Scientist: We have a nanobody against a LysR-type helix-turn-helix protein from Nocardia jinanensis.
The target: MRHLAAFVALCEEGTYTRAATRLHLTQPSLSRTVQDLERVLDTELVVRGTRGPELTVDGHEFLARARRILTDLTALRNDLGGRAEVRLGFAWLLPSDWFAGVRA
The starting design, numbered sequentially: EVQLVESGGGLVQPGGSLRLSCAASGRTSSTKLLGWFRQAPGKGRELVASILSSSDGAYYPDSVEGRFTISRDNAKRMVYLQMNSLRAEDTAVYYCAADPRISLRDNWDYWGQGTQVTVSS

Computed backbone of the complex, before any changes:
């Protein structure tokens, strides 16, 4: 959830600085969190552009799914009194075939 | 070098529907991202839908998710925004936009002139 939230915040805010402020993180910490997500997915999502960060094609396609997952997790947490978020998320959010099965 | 012309704006009652169209001309093959922005009086410009030119991947912010649908017809060089369940807060000037990059901000390269959408009883 933390890594997805970092990526979505970057995309919605448009800069690392604004996204870091929104999440109460430093810019280097946010940048590292997004890079960790890319490493786990073995996929580039964000690239440096001349006008700031830009998405790859994979990044744009992932954004819609990531936002949907975060919305659903927030709804589930509210339904369960806020307890479900921390331990269920990683394996539930990204199916194991998604991690292993991003196969060409 | 890309020109965008919106149409389909107008006055509609709350709960109603409206379909915006955007005709693109020029070097449209160089664009990667197509989308719609809106700007309400006294507010900044906000993205309401984006779609890749090469796939059906679309993105919507929470404020319009489930109510708005972006689509495109590459053969006709058209981009569409279907707006359903309209609310007073959807009142804005709507802009078609396109960019040769997949930009995260409102600094896209190409913009239409805008079409007014007014939701009022």
């Amino acid at each position: 959830m933390r890594h997805l939230a970092a990526f979505v915040a970057l995309c919605e805010e448009g800069t690392y600085t604004r996204a870091a402020t929104r999440l109460h993180l430093t810019q280097p910490s946010l940048s590292r969190t997004v890079q960790d997500l890319e490493r786990v997915l073995d996929t580039e999502l964000v690239v440096r552009g001349t006008r700031g960060p830009e998405l790859t094609v994979d990044g744009h396609e992932f954004l819609a799914r990531a936002r949907r997952i975060l919305t659903d997790l927030t709804a589930l947490r509210n339904d369960l009194g806020g307890r479900a978020e921390v331990r269920l998320g990683f394996a539930w959010l990204l199916p194991s075939d998604w991690f292993a099965g991003v196969r060409a | 070098e890309v020109q965008l012309v919106e149409s389909g704006g107008g006055l509609v009652q709350p709960g109603g529907s409206l379909r915006l169209s955007c005709a693109a001309s020029g070097r449209t093959s160089s664009t990667k991202l197509l989308g719609w922005f809106r700007q309400a009086p006294g507010k900044g410009r906000e993205l309401v839908a984006s779609i890749l030119s090469s796939s059906d991947g679309a993105y919507y912010p929470d404020s319009v998710e489930g109510r708005f649908t972006i689509s495109r017809d590459n053969a006709k060089r058209m981009v569409y925004l279907q707006m359903n369940s309209l609310r007073a807060e959807d009142t804005a000037v709507y802009y078609c936009a396109a960019d040769p990059r997949i930009s995260l901000r409102d600094n896209w390269d190409y913009w239409g002139q805008g079409t007014q959408v007014t939701v009022s009883s």
How does it sit?

Colleague: CDR3 lies along the target's P53–L55 strand and neighbouring R51. CDR2 rests on the helix carrying target H60 and E61, while framework D62 and E65 form salt bridges with target R67 and R68. All structures and outcomes here are computed, so they may be mistaken.

Scientist: What does L52->Y do in CDR2?

Colleague: It is predicted to be strongly deleterious. Leucine packs against target H60 and E61, whereas tyrosine yields no reliable pose. The ring may be too bulky.

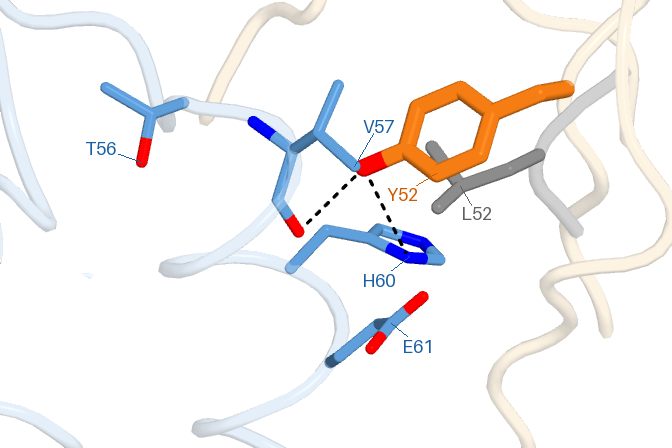
L52->Y near target H60 and E61, with the old side chain gray, the new one orange and target residues blue. These views use one predicted model apiece and draw its polar contacts as dashes; some don't hold up in repeat predictions, and the text doesn't count them.

Scientist: And W108->D in CDR3?

Colleague: It scores far below the parent. Tryptophan only grazes target R51, so contacts don't explain why the pose becomes uncertain. Perhaps it supports the loop itself.

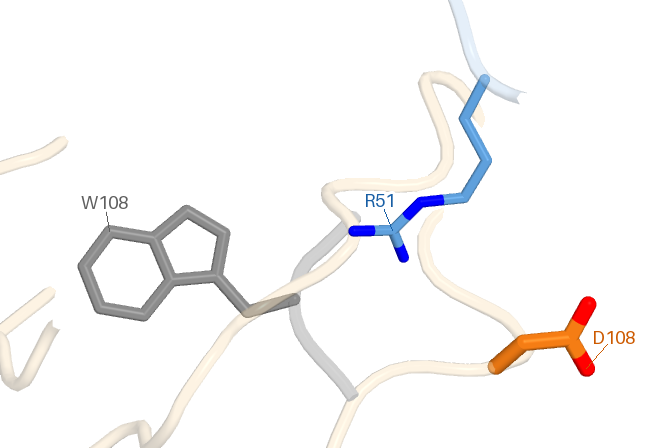
W108->D near target R51, overlaid on the parent's pose.

Scientist: What about R105->I, also in CDR3?

Colleague: Predicted binding is essentially unchanged. Isoleucine keeps arginine's packing on target G14 and removes a positive charge near target R18. Elsewhere, binder I102 gains contact with target T56, while binder L104 loses target L10.

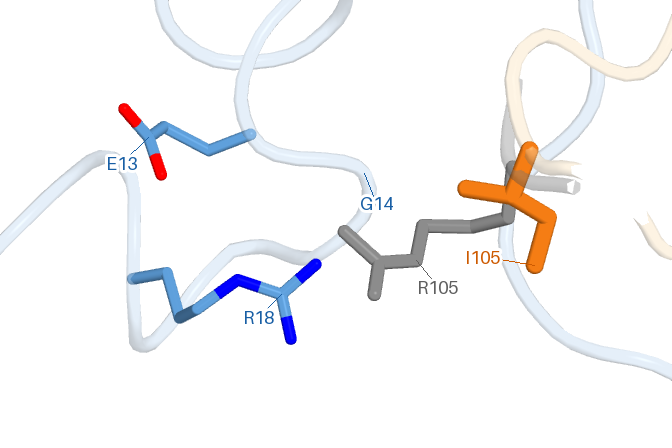
R105->I beside target G14 and R18.

Scientist: Suppose that loop gets I102->D.

Colleague: Predicted binding is sharply reduced, with no dependable pose. Isoleucine forms a backbone hydrogen bond with target L55 and packs against target L55, V57 and H60. Burying a charge on that largely nonpolar patch is probably costly.

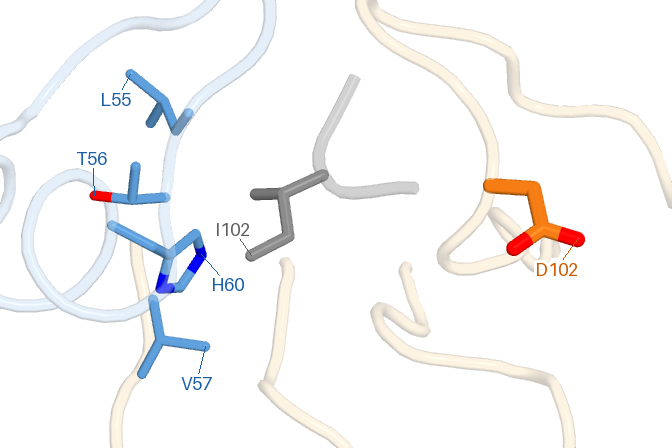
I102->D near target L55, V57 and H60, overlaid on the parent's pose.

Scientist: How does N107->E fare in CDR3?

Colleague: It scores level with the parent. The hydrogen bond to target R51 involves backbone and survives. Packing on R51 goes, as does binder R105's on target G14, and the acid gains no salt bridge.

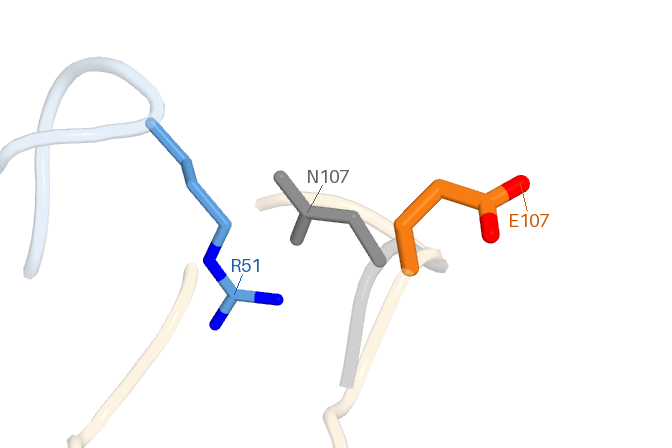
N107->E beside target R51.

Scientist: Back in CDR2, what about L52->R?

Colleague: That variant scores far lower. Leucine's packing on target H60 and E61 gives way to an uncertain pose. Even with an acid nearby, a long charged side chain seems a poor fit.

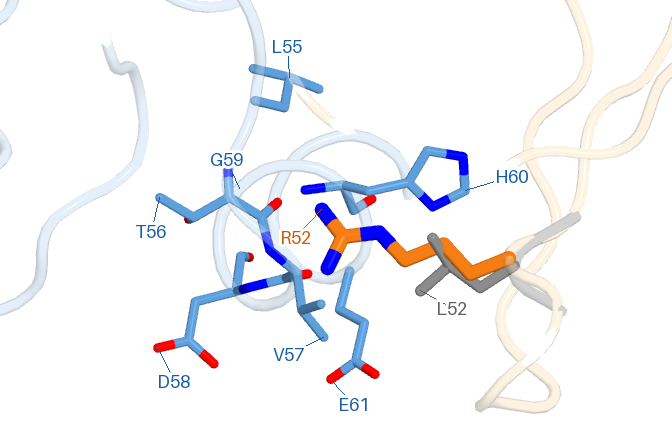
L52->R near target V57, H60 and E61, overlaid on the parent's pose.

Scientist: And L52->F?

Colleague: Predicted binding is greatly reduced, again without a trustworthy pose. Phenylalanine is nonpolar like leucine, so shape likely matters against target H60 and E61.

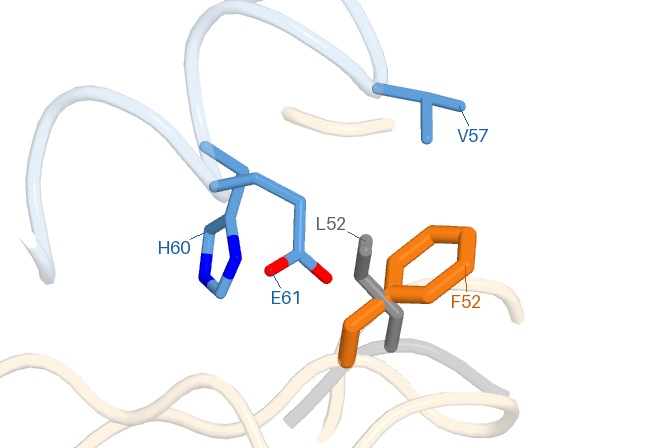
L52->F near target V57, H60 and E61.

Scientist: What happens with L52->N?

Colleague: It is predicted to be deleterious, though less severely, and its pose is also uncertain. Asparagine is near leucine's size but polar, suggesting that packing on target H60 needs both compactness and hydrophobicity.

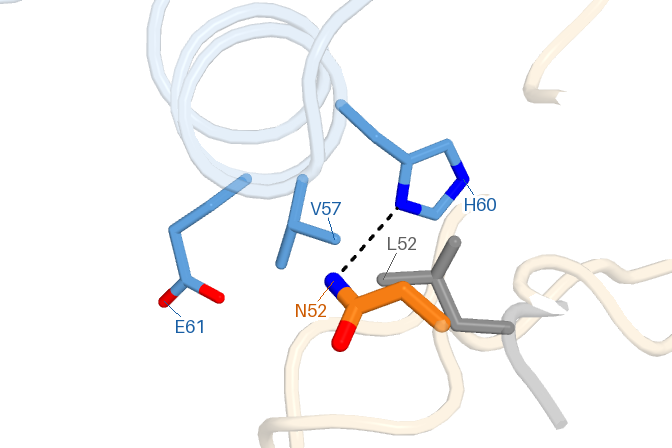
L52->N near target V57, H60 and E61.

Scientist: How about R101->W in CDR3?

Colleague: It scores below the parent, with no reliable placement. Arginine packs on target R51 and E54 and forms a salt bridge with E54. Tryptophan cannot make that bridge, which plausibly outweighs relieving repulsion from R51.

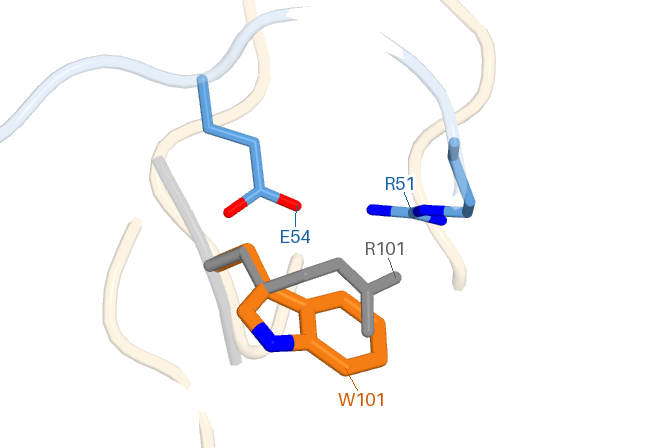
R101->W near target R51 and E54.

Scientist: Further along, L104->P?

Colleague: The substitution is predicted to be neutral. Leucine packs on target L10, C11, P53 and L55, and proline keeps only C11. Binder D62 gains a hydrogen bond to target T71, which might compensate.

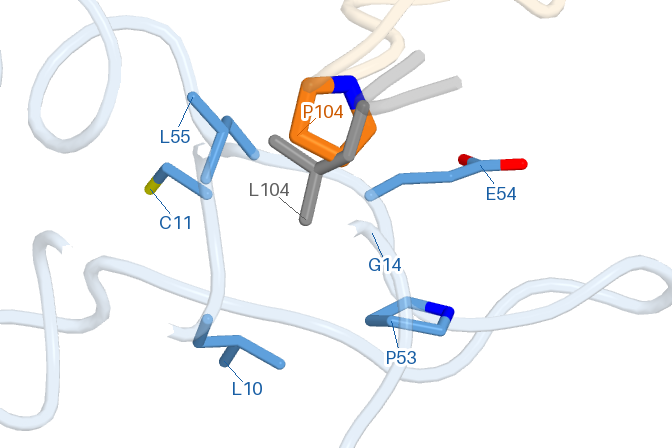
L104->P among target L10, C11, P53 and L55.

Scientist: And its neighbour, with R105->G?

Colleague: Predicted binding is improved, and this becomes the parent. Glycine only brushes target G14, where arginine packed, and the like-charge pairing with target R18 disappears. Isoleucine removed that charge without benefit, so glycine's small size or backbone freedom may be what helps.

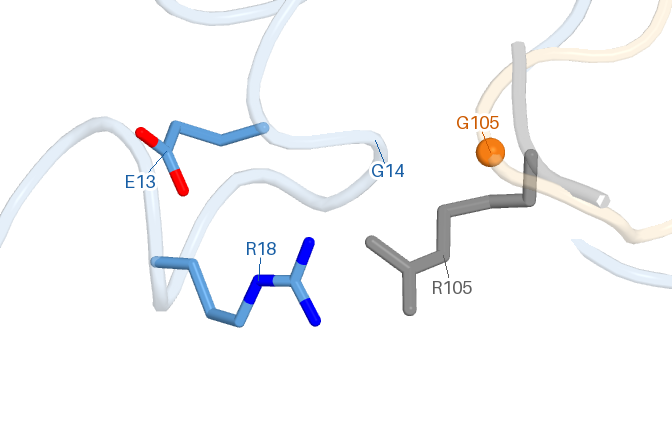
R105->G beside target G14 and R18.

Scientist: On that parent, what does Y59->M do in CDR2?

Colleague: It scores lower. Here tyrosine hydrogen-bonds to target E12 and packs on target L63. Methionine keeps L63 and adds target A64, but lacks the hydroxyl, so the lost bond is a likely cause.

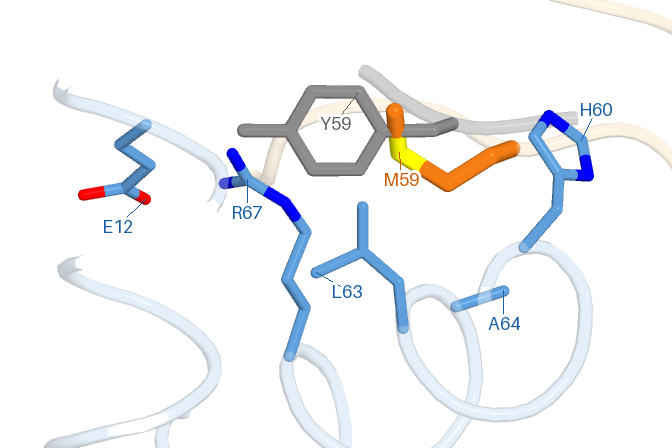
Y59->M near target E12, L63 and A64.

Scientist: What about S103->D in CDR3?

Colleague: Predicted binding is reduced. Serine scarcely meets target P53 and E54. Aspartate gains a salt bridge with target R51 but sits near negatively charged E54, and binder N107 loses its hydrogen bond to R51's backbone. Those costs apparently outweigh the bridge.

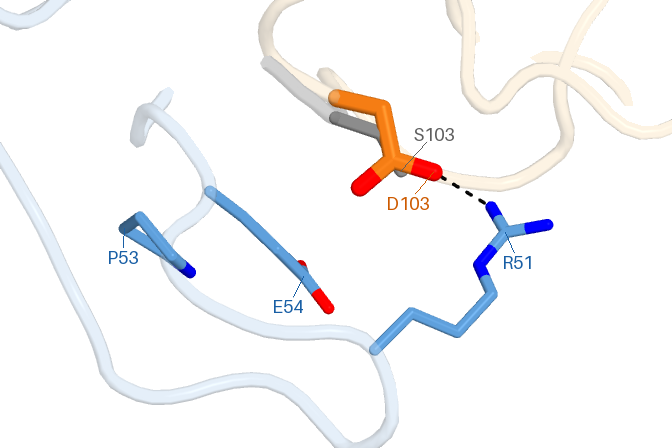
S103->D near target R51, P53 and E54.

Scientist: And G57->P in CDR2?

Colleague: It is predicted to be beneficial and is carried forward. Glycine grazes target H60, and proline only adds faint contact with target A64 and R65. That explains little, but proline may stiffen the loop in a useful shape.

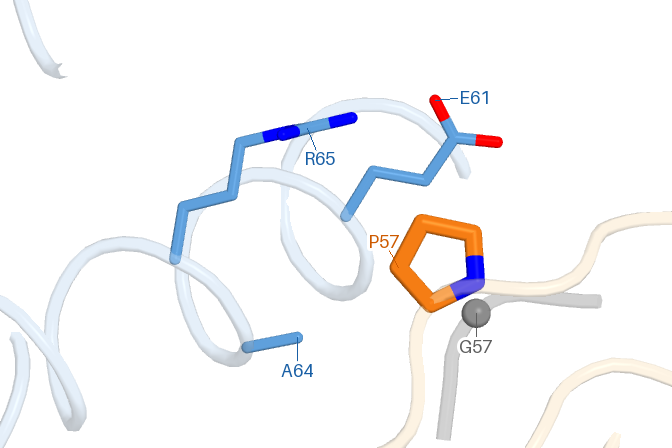
G57->P near target E61, A64 and R65.

Scientist: With that in place, how does S103->R do?

Colleague: It scores above the parent and replaces it. Serine just skims target E54, while arginine packs on target R51 despite their like charges. Binder R101 is no longer close to R51's charge, and binder P57 now packs on target E61. The gain may come from this rearrangement.

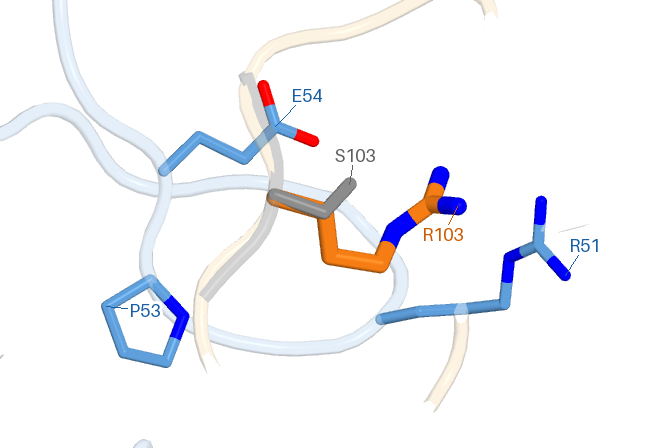
S103->R near target R51, P53 and E54.

Scientist: What does L52->F do in this background?

Colleague: It remains strongly deleterious in the predictions. Leucine now packs on target V57 and H60, and phenylalanine again gives no credible pose. The retained substitutions don't seem to make room for a ring.

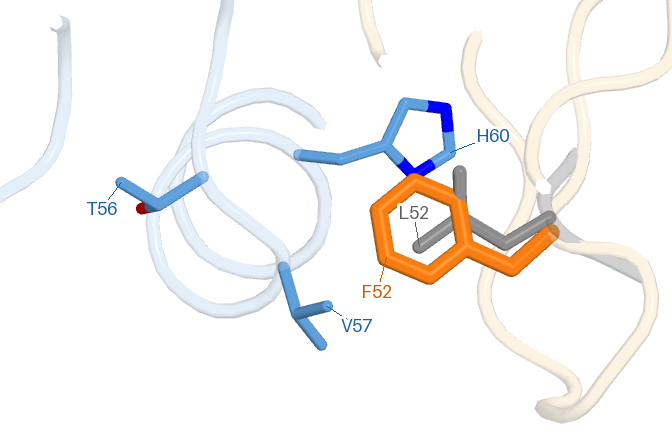
L52->F near target T56, V57 and H60.

Scientist: And Y59->D?

Colleague: Predicted binding is reduced. Aspartate keeps tyrosine's packing on target L63 and R67 and adds a salt bridge with R67. However, the hydrogen bond and packing with target E12 vanish, and binder D62 loses its bond to target T71. As with methionine, losing E12 seems to matter.

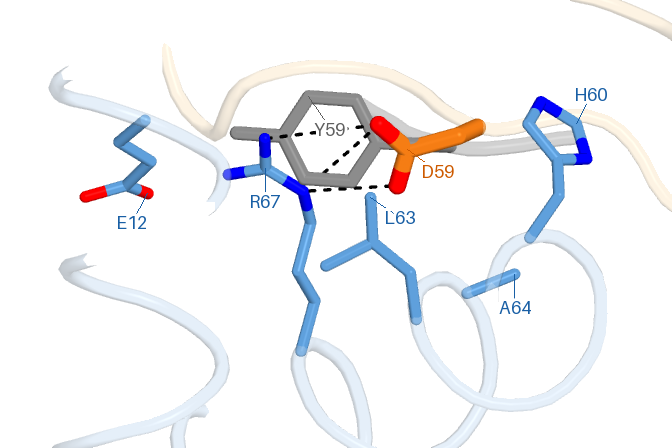
Y59->D near target E12, L63 and R67.

Scientist: What about S55->T in CDR2?

Colleague: It scores about the same, so the parent stays. Serine hydrogen-bonds to and packs on target E61, whereas threonine merely brushes target V57. That bond appears dispensable.

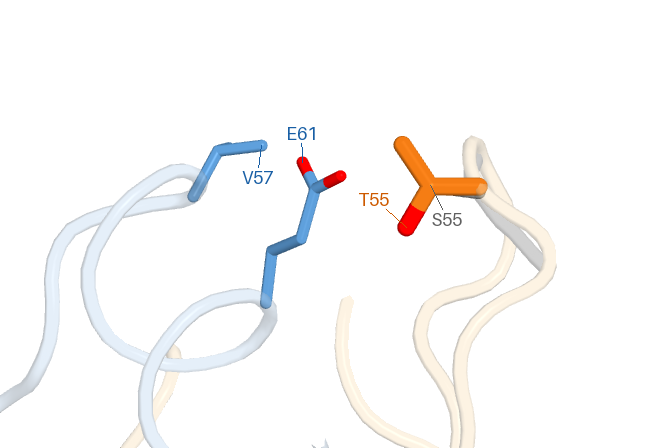
S55->T near target V57 and E61.

Scientist: Which design is best overall?

Colleague: The one combining R105->G, G57->P and S103->R. It scores far above the start, and its interface is confidently predicted.
Its sequence: EVQLVESGGGLVQPGGSLRLSCAASGRTSSTKLLGWFRQAPGKGRELVASILSSSDPAYYPDSVEGRFTISRDNAKRMVYLQMNSLRAEDTAVYYCAADPRIRLGDNWDYWGQGTQVTVSS

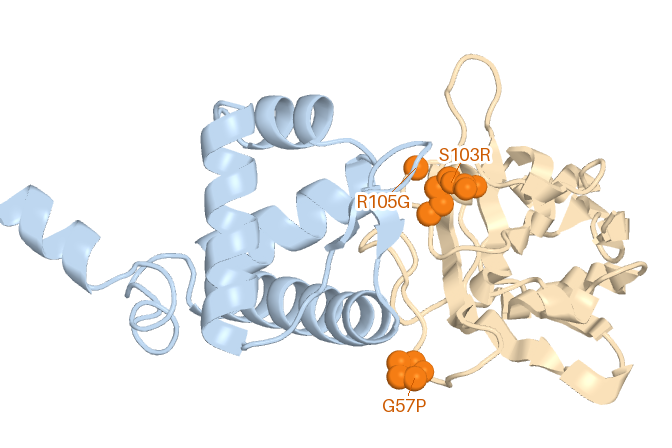
The final complex, with the target pale blue, the binder pale orange and the side chains that differ from the start as orange spheres.

Scientist: So what does this target want from a binder?

Colleague: The predictions favor compact hydrophobic side chains, binder L52 and I102, against target V57 and H60, with I102 also pairing its backbone with target L55. They favor binder Y59 reaching target E12 and binder R101 bridging to target E54. Around those anchors, they prefer proline at binder position 57, arginine at 103 and glycine at 105, and keeping W108 despite its minimal contact. Binder positions 55, 104 and 107 each tolerate the substitution tried.

They disfavor rings, charge or polarity at binder position 52, tryptophan at 101, methionine at 59, and aspartate at 59, 102, 103 or 108. A new salt bridge is not enough for better predicted binding when it costs existing hydrogen bonds.